# Nanobody replacements against UPF0637 protein SAMN05421668_105155

The target is UPF0637 protein SAMN05421668_105155 from Halolactibacillus.

Target sequence: MTSTTFTQEDFEIFTIDGLTPRMAALKNTLQPKLRTIGDRIKNQLQEHLDTPLYLHVAKHQRRTVNPPIDSWFALSTNKRGYKKHPHFEVGLFNDRLFIYFALMHNVPDKAKLAQHLIDYQSVFDALDSSYVYALDHYDKEAYSLDTLNNQALAYFRKTKKADFLIGKQLTKQETIRMTSSDFDRFVLDTFTALLPLYFETTLAQMK

Starting nanobody (VHH), numbered sequentially along the chain: DVQLQASGGGSVQAGGSLRLSCVASQNPSSFYLIGWYRQVPGSQRERVALILDGRLIYAGSVEGRFTISRDNAKNSIYLQMNNLKPEDSAVYYCRAFNGRFYWGQGTQVTVSS

Predicted complex (target, then binder):
């Protein structure tokens, strides 16, 4: 099956000057593509979960001044929104693609979730040195998982604005060279390795 | 590659007991998650009982009646199902995760009223 893939032009949307022109390009080309690829990934990840997944595509509807520097789709068990729930996401900056499990700063009981991860760090055992984490979703730079420690998790726990994002990044060039089949496999392998984080944060929210 | 083989299903009257076994091709403690799911035709598989990083997790509908256990020497996990109810009728699957998911074949449990 021939399928939609991310191209160099998709990444270059984030170099378009001005809010109105960038939003037009996002709406006309990238957002439909995010939906198509996101539906494809959702259907495949769904096979491994015992709850329905819902696709959300970033709309950027509240932007009034600065153009978006990234865009993404999210997969969440919550039908109506994703940002306040543990979720999976795939998105683009101008020079890279990110594939993350995400705990945003505004997730309910963030400190409880962070403490749970501190207590059950075996969630990271299947993740090798190619994995990265970030503590700020506005920052495209991420750190090697090898540097993750209790100080970083404690920072996530106590700092109101801190996020916890973990997964992989691909350069633009790595991304555009992949077939849709290779891309889907790479994303699904990444999300599957991150499922312990999903299981543990879901469990911690239920307590 | 991991192989899981479930057994021990059967028919029983309500109030009765059954014990399911799942033999793994490797030590059950090597899995982050190992345990039991069940499926009624037309529904999604649902979690029944898990050993999640050494912690025992039960669905609310079975807590107090079912007990999951592990015998690493026999590469096995068990589900002791007591006080069975007709709504426990399902195909039961063992499942494991160690960075990849593995499913066993199902074993049918039928509880008659």
């Amino acid at each position: 099956m021939t399928s939609t893939t991310f191209t160099q032009e998709d990444f270059e949307i984030f170099t378009i000057d001005g809010l109105t022109p960038r939003m037009a390009a996002l709406k006309n080309t990238l957002q439909p593509k995010l939906r198509t690829i996101g539906d494809r990934i959702k259907n495949q990840l769904q096979e491994h979960l015992d709850t329905p997944l819902y696709l959300h595509v970033a709309k950027h509807q509240r932007r009034t001044v600065n153009p978006p520097i990234d865009s993404w789709f999210a997969l969440s068990t919550n039908k109506r929104g994703y940002k306040k729930h543990p979720h999976f996401e795939v998105g683009l900056f101008n020079d890279r693609l990110f594939i993350y499990f995400a705990l945003m700063h505004n997730v309910p009981d963030k400190a409880k979730l962070a403490q749970h991860l501190i207590d059950y760090q075996s969630v990271f055992d299947a993740l090798d040195s190619s994995y990265v984490y970030a503590l700020d979703h506005y920052d495209k730079e991420a750190y090697s998982l090898d540097t993750l420690n209790n100080q970083a998790l404690a920072y996530f726990r106590k700092t109101k604005k801190a996020d916890f994002l973990i997964g992989k990044q691909l350069t633009k060039q790595e991304t555009i060279r992949m077939t849709s089949s290779d891309f889907d496999r790479f994303v699904l392998d990444t999300f599957t390795a991150l499922l312990p984080l999903y299981f543990e944060t879901t469990l911690a929210q239920m307590k | 590659d991991v192989q899981l083989q479930a057994s021990g299903g059967g028919s029983v009257q309500a109030g009765g007991s059954l014990r399911l076994s799942c033999v793994a091709s490797q030590n059950p403690s090597s899995f982050y998650l190992i345990g039991w799911y069940r499926q009624v035709p037309g529904s999604q598989r649902e979690r029944v009982a898990l050993i999640l990083d050494g912690r025992l997790i039960y669905a609310g509908s079975v807590e107090g009646r079912f007990t999951i256990s592990r015998d690493n020497a026999k590469n096995s996990i068990y589900l002791q199902m007591n006080n069975l109810k007709p709504e426990d009728s399902a195909v039961y699957y063992c499942r494991a995760f160690n960075g990849r998911f593995y499913w066993g074949q199902g074993t049918q449990v039928t509880v008659s009223s």

All structures and binding outcomes here are computed predictions, not measurements.

## R100N

R100, in the binder's CDR3, only grazes target T192. The replacement R100N is predicted to be affinity-neutral, so the starting design remains the baseline. N100 holds no lasting contact with the target, while binder Q44 picks up packing against target P52. The arginine probably contributes little in this pose.

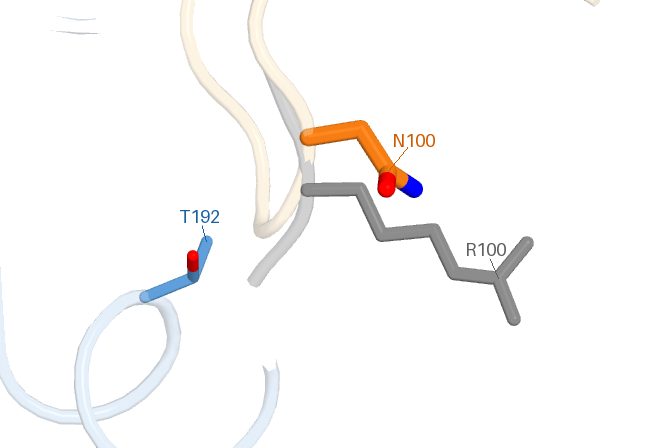
R100N beside target T192, with the old side chain in gray, the new one in orange and the target's residues in blue. Here and below, any dashes link polar atoms that lie close in one sampled model; the text goes by what most predictions agree on, which may be fewer bonds.

## R55M

R55, in CDR2, packs against target Y120 and forms a salt bridge with target E200. With R55M, the complex is predicted to form less readily, and the baseline stands. The variant cannot be placed on the target with confidence. Methionine is long and flexible but uncharged, so the likely cost is leaving E200 without its positive partner.

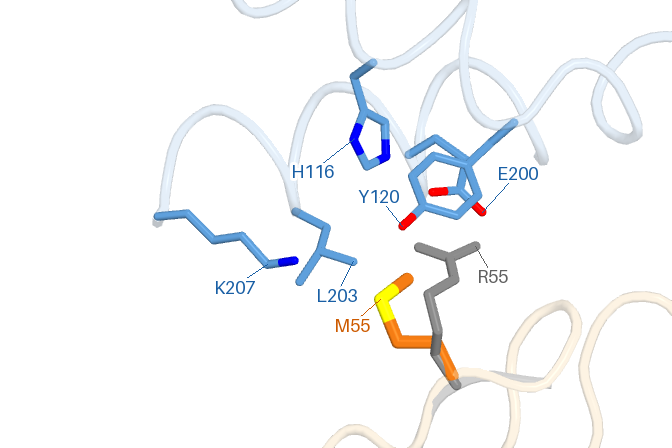
R55M laid onto the baseline pose, with target H116, Y120, E200, L203 and K207.

## D53N

D53, also in CDR2, hydrogen-bonds to target S122 and lies near target E200, another negative charge. The D53N variant has far higher predicted affinity and becomes the baseline.

N53 keeps the hydrogen bond. Asparagine has nearly the shape of aspartate without the charge, so relief of repulsion from E200 is the likely reason. Elsewhere, binder Q44 and L52 gain packing on target P52 and A204, and binder R95 gains a salt bridge to target D50. Binder Y32, I57 and F101 lose their packing on target S122, L203 and T192, respectively.

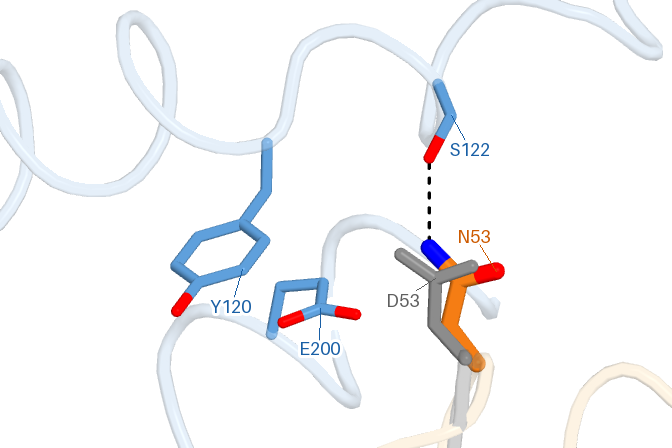
D53N with target Y120, S122 and E200.

## F101R

F101, in CDR3, rests against target H48, L195 and F199. F101R is predicted to reduce affinity sharply and is dropped. No reliable pose emerges. This patch is largely hydrophobic, and burying a charged group against it is probably costly.

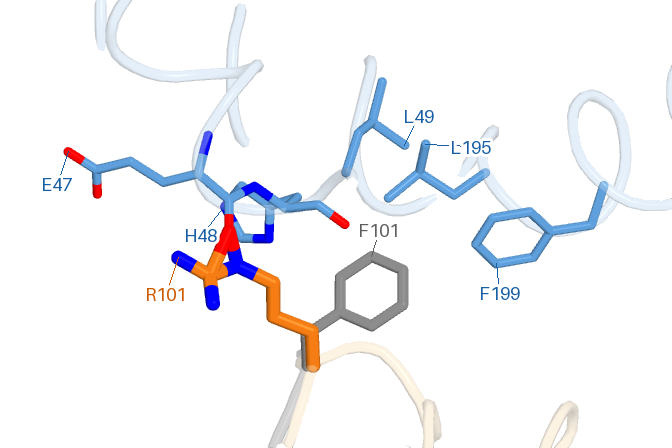
F101R with target E47, H48, L49, L195 and F199.

## R95Q/F101I

R95, in CDR3, hydrogen-bonds to the backbone of target H48 and pairs with target D50, while binder F101 covers target H48, L195 and F199. After R95Q/F101I, the modelled complex forms less readily, and neither replacement is kept.

Q95 only brushes H48, and I101 packs against H48 and L195 but no longer reaches F199. Either the lost polar contacts or the reduced hydrophobic coverage could be responsible, since the two change together.

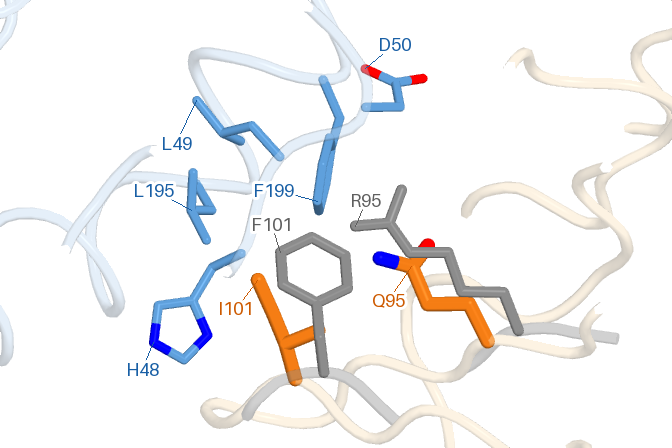
R95Q/F101I with target H48, L49, D50, L195 and F199.

## L33Y

L33, in CDR1, sits against target F199. Predicted affinity for the L33Y variant is lower than the baseline's, so leucine stays. Y33 still meets F199 and also reaches target L203, while binder Q44 loses its contact with target P52. The added reach brings no net benefit, perhaps because a bulky ring with a polar group fits this hydrophobic spot less well than leucine.

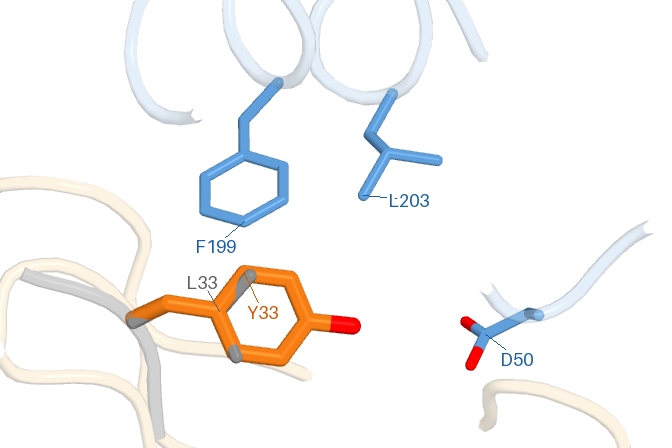
L33Y with target D50, F199 and L203.

## N53Q

Binder N53 makes the CDR2 hydrogen bond to target S122. N53Q is computed to be strongly affinity-reducing and is discarded.

Q53 still bonds to S122, but the contacts that arrived with D53N disappear: binder Q44 with target P52, binder L52 with target A204, and binder R95 with target D50. The amide is one carbon farther from the backbone, so keeping the bond may push the binder into a poorer fit. Length appears to matter here as well as charge.

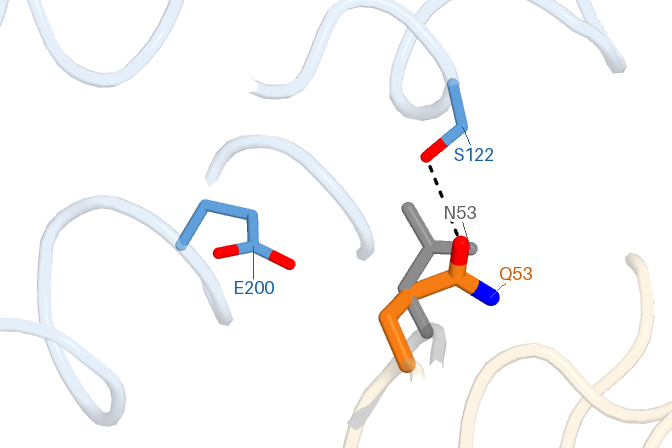
N53Q with target S122 and E200.

## R95N

Binder R95 links CDR3 to the target's H48 backbone and D50 side chain. With R95N alone, the complex is expected to form less readily, and the baseline is unchanged.

N95 has no persistent target contact. Binder R47 and I57 gain packing on target D50 and M206, apparently without making up the difference. The short, neutral amide probably cannot do what arginine does in this pose.

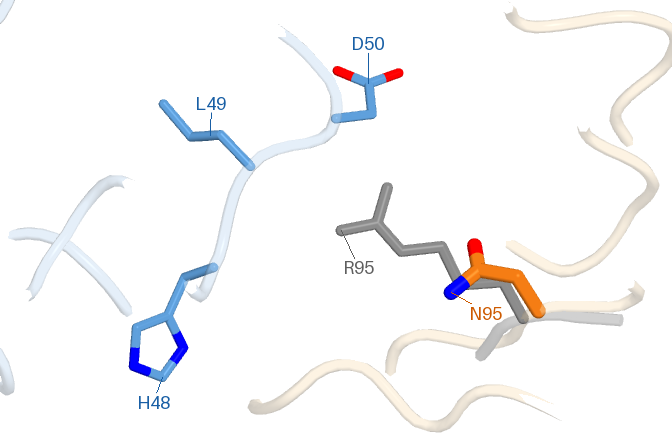
R95N with target H48, L49 and D50.

## L33H

Binder L33 provides aliphatic packing against target F199. The L33H variant has much lower predicted affinity and is set aside. Its position on the target is uncertain. Together with L33Y, this suggests that rings bearing polar groups suit the surface of F199 poorly.

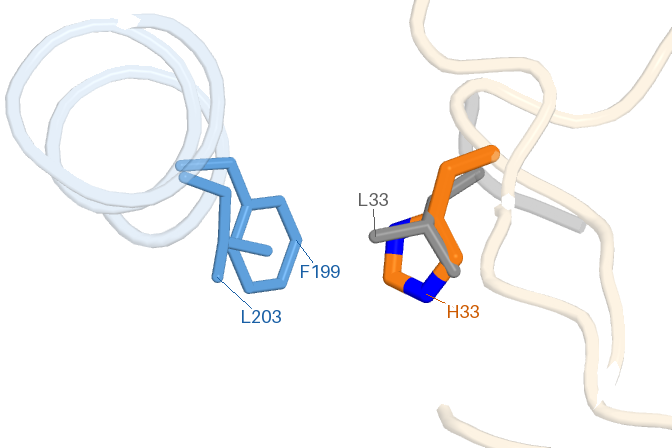
L33H with target F199 and L203.

## L50E/R95Y

L50, in CDR2, makes marginal contact with target L203, and binder R95 engages target H48 and D50. L50E/R95Y is predicted to weaken binding greatly, so the baseline stands.

The model finds no dependable pose. Glutamate brings a charge near a hydrophobic residue, while tyrosine removes the salt bridge and adds a rigid ring. Both are plausible liabilities, and this variant does not separate them.

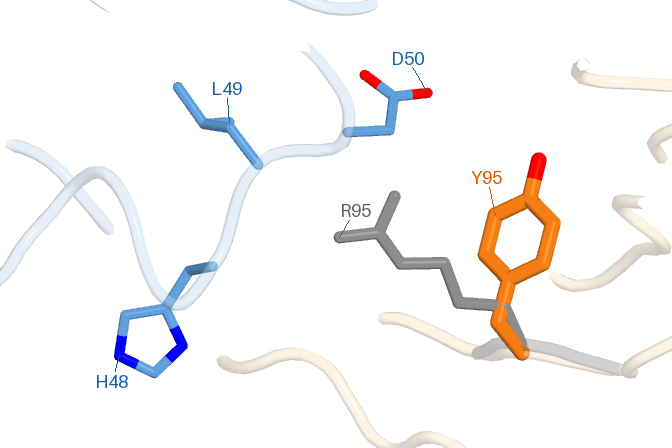
R95Y, from L50E/R95Y, laid onto the baseline pose with target H48, L49 and D50.

## L52T/R95Y

L52, in CDR2, packs against target F199, E200 and A204, while binder R95 holds its bonds to target H48 and D50. Upon L52T/R95Y, the complex is predicted to form far less readily, and the pair is dropped.

The pose is again unresolved. The smaller, more polar threonine may cover the target helix poorly. R95Y is common to this variant and the previous one, which makes it a suspect, but it is not tested alone.

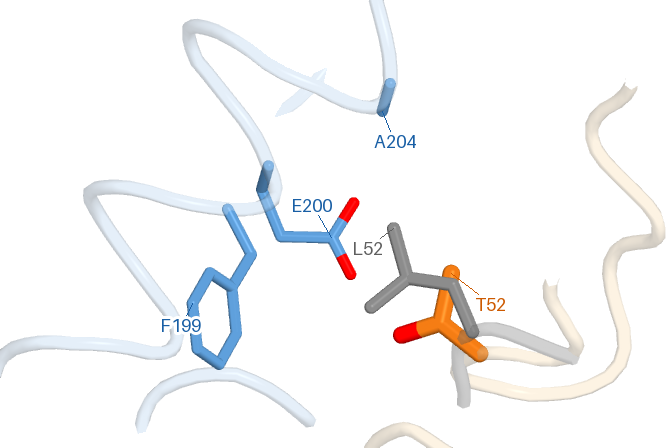
L52T, from L52T/R95Y, laid onto the baseline pose with target F199, E200 and A204.

## R55V

Binder R55 still lies against target Y120 and pairs with target E200. The R55V variant falls far below the baseline in predicted affinity and is not kept. As with methionine, no trustworthy pose results. Valine lacks both the charge to pair with E200 and, probably, the reach to cover Y120.

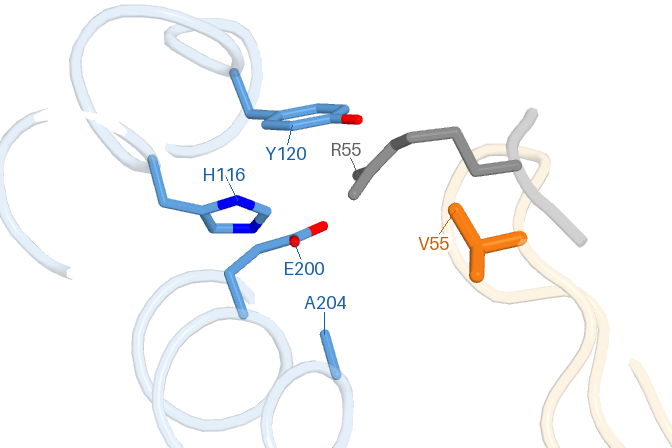
R55V with target H116, Y120, E200 and A204.

## F101M

Binder F101 presents its ring to target H48, L195 and F199. F101M is predicted to be affinity-enhancing and joins D53N in the baseline.

M101 packs against H48 and F199 but not L195. Binder I57 gains contact with target A204, and binder R95 loses its salt bridge to target D50. These contacts do not readily explain the gain. A flexible, unbranched, nonpolar side chain may simply settle here more easily.

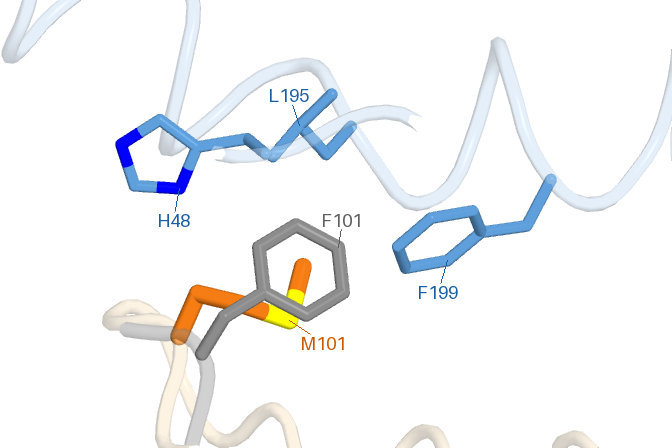
F101M with target H48, L195 and F199.

## L50I

Binder L50 just reaches target L203. With L50I, the modelled complex forms about as readily, and the baseline keeps leucine. I50 makes the same faint contact. Swapping similar hydrophobic side chains at such a loose contact probably changes little.

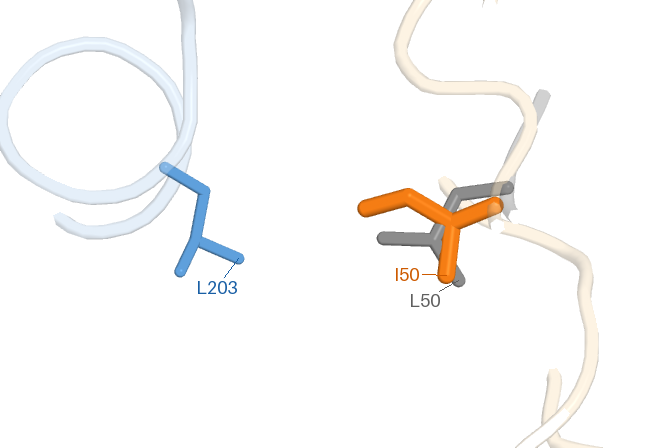
L50I with target L203.

## R95H

Binder R95 now has only its hydrogen bond to the backbone of target H48. The R95H variant has far lower computed affinity and is discarded. It yields no convincing pose. Histidine's short, rigid side chain may neither reach that backbone nor fit the available space, though this cannot be checked without a pose.

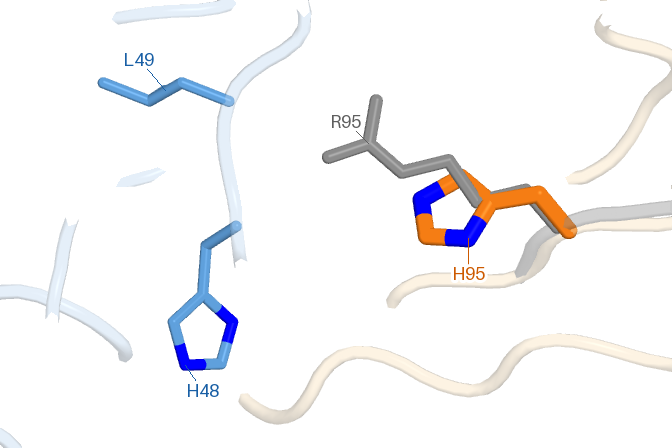
R95H laid onto the baseline pose, with target H48 and L49.

## I57V/R95P

I57, in CDR2, packs against target A204, and binder R95 bonds to the backbone of target H48. I57V/R95P is predicted to enhance affinity, and both replacements enter the baseline.

The binder shifts on the target. V57 now packs against target M206, and P95 makes no stable target contact. Binder framework R47 forms a salt bridge with target D50 and hydrogen bonds to both the backbone and side chain of target T202. Binder L52 gives up target F199 and A204, and binder F97 leaves target T192.

R47's new bonds may compensate for the loss of R95, which would fit the poorer results of the other variants at position 95, where no such bonds are seen. Neither replacement is tested alone, so the gain belongs to the pair.

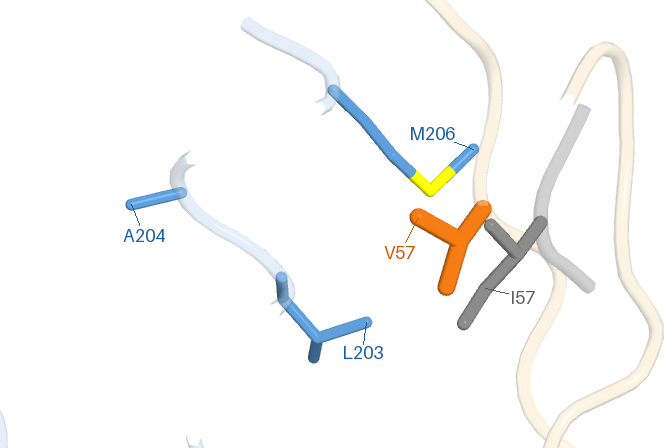
I57V, from I57V/R95P, with target L203, A204 and M206.

## The resulting design

The best design overall carries D53N/I57V/R95P/F101M. It has a confidently modelled interface and far higher predicted affinity than the starting nanobody.

Final sequence: DVQLQASGGGSVQAGGSLRLSCVASQNPSSFYLIGWYRQVPGSQRERVALILNGRLVYAGSVEGRFTISRDNAKNSIYLQMNNLKPEDSAVYYCPAFNGRMYWGQGTQVTVSS

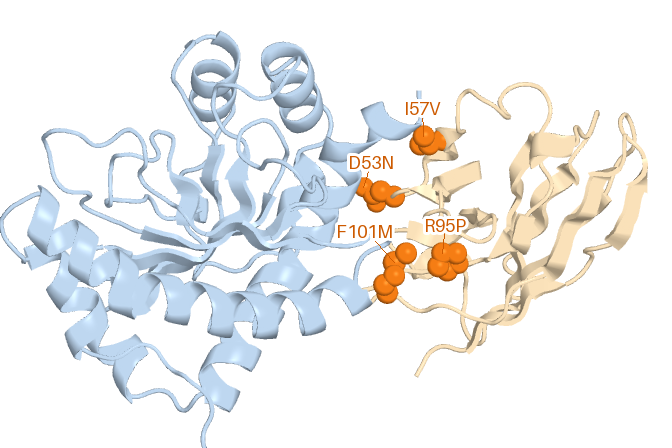
The whole final complex, with the target in pale blue, the binder in pale orange and side chains that differ from the start as orange spheres.

## What the predictions favor on this target

Around target E200, the predictions favor charge complementarity. Binder R55 supplies the salt bridge while packing on target Y120, and binder Y32 adds a hydrogen bond. Position 53 does best with a short, neutral amide bonded to target S122. An acid or a longer amide at 53, or a nonpolar residue at 55, is disfavored.

Along the target's helical surface from L195 to M206, they favor hydrophobic packing. Binder L33 and F97 cover F199, L52 meets L203, and L50 and V57 meet M206. Polar rings at 33 are best avoided. At binder position 101, beside target H48, methionine is preferred to phenylalanine, and arginine is strongly disfavored.

At target D50, the final model has a positive partner in binder framework R47, supported by Y37 and W103. Giving up binder R95 is favored only as proline together with V57, in the shifted pose where R47 engages target D50 and T202. Binder positions 100 and 50 tolerate asparagine and isoleucine in the earlier pose, but both touch the target more firmly in the final one, so that tolerance may not carry over.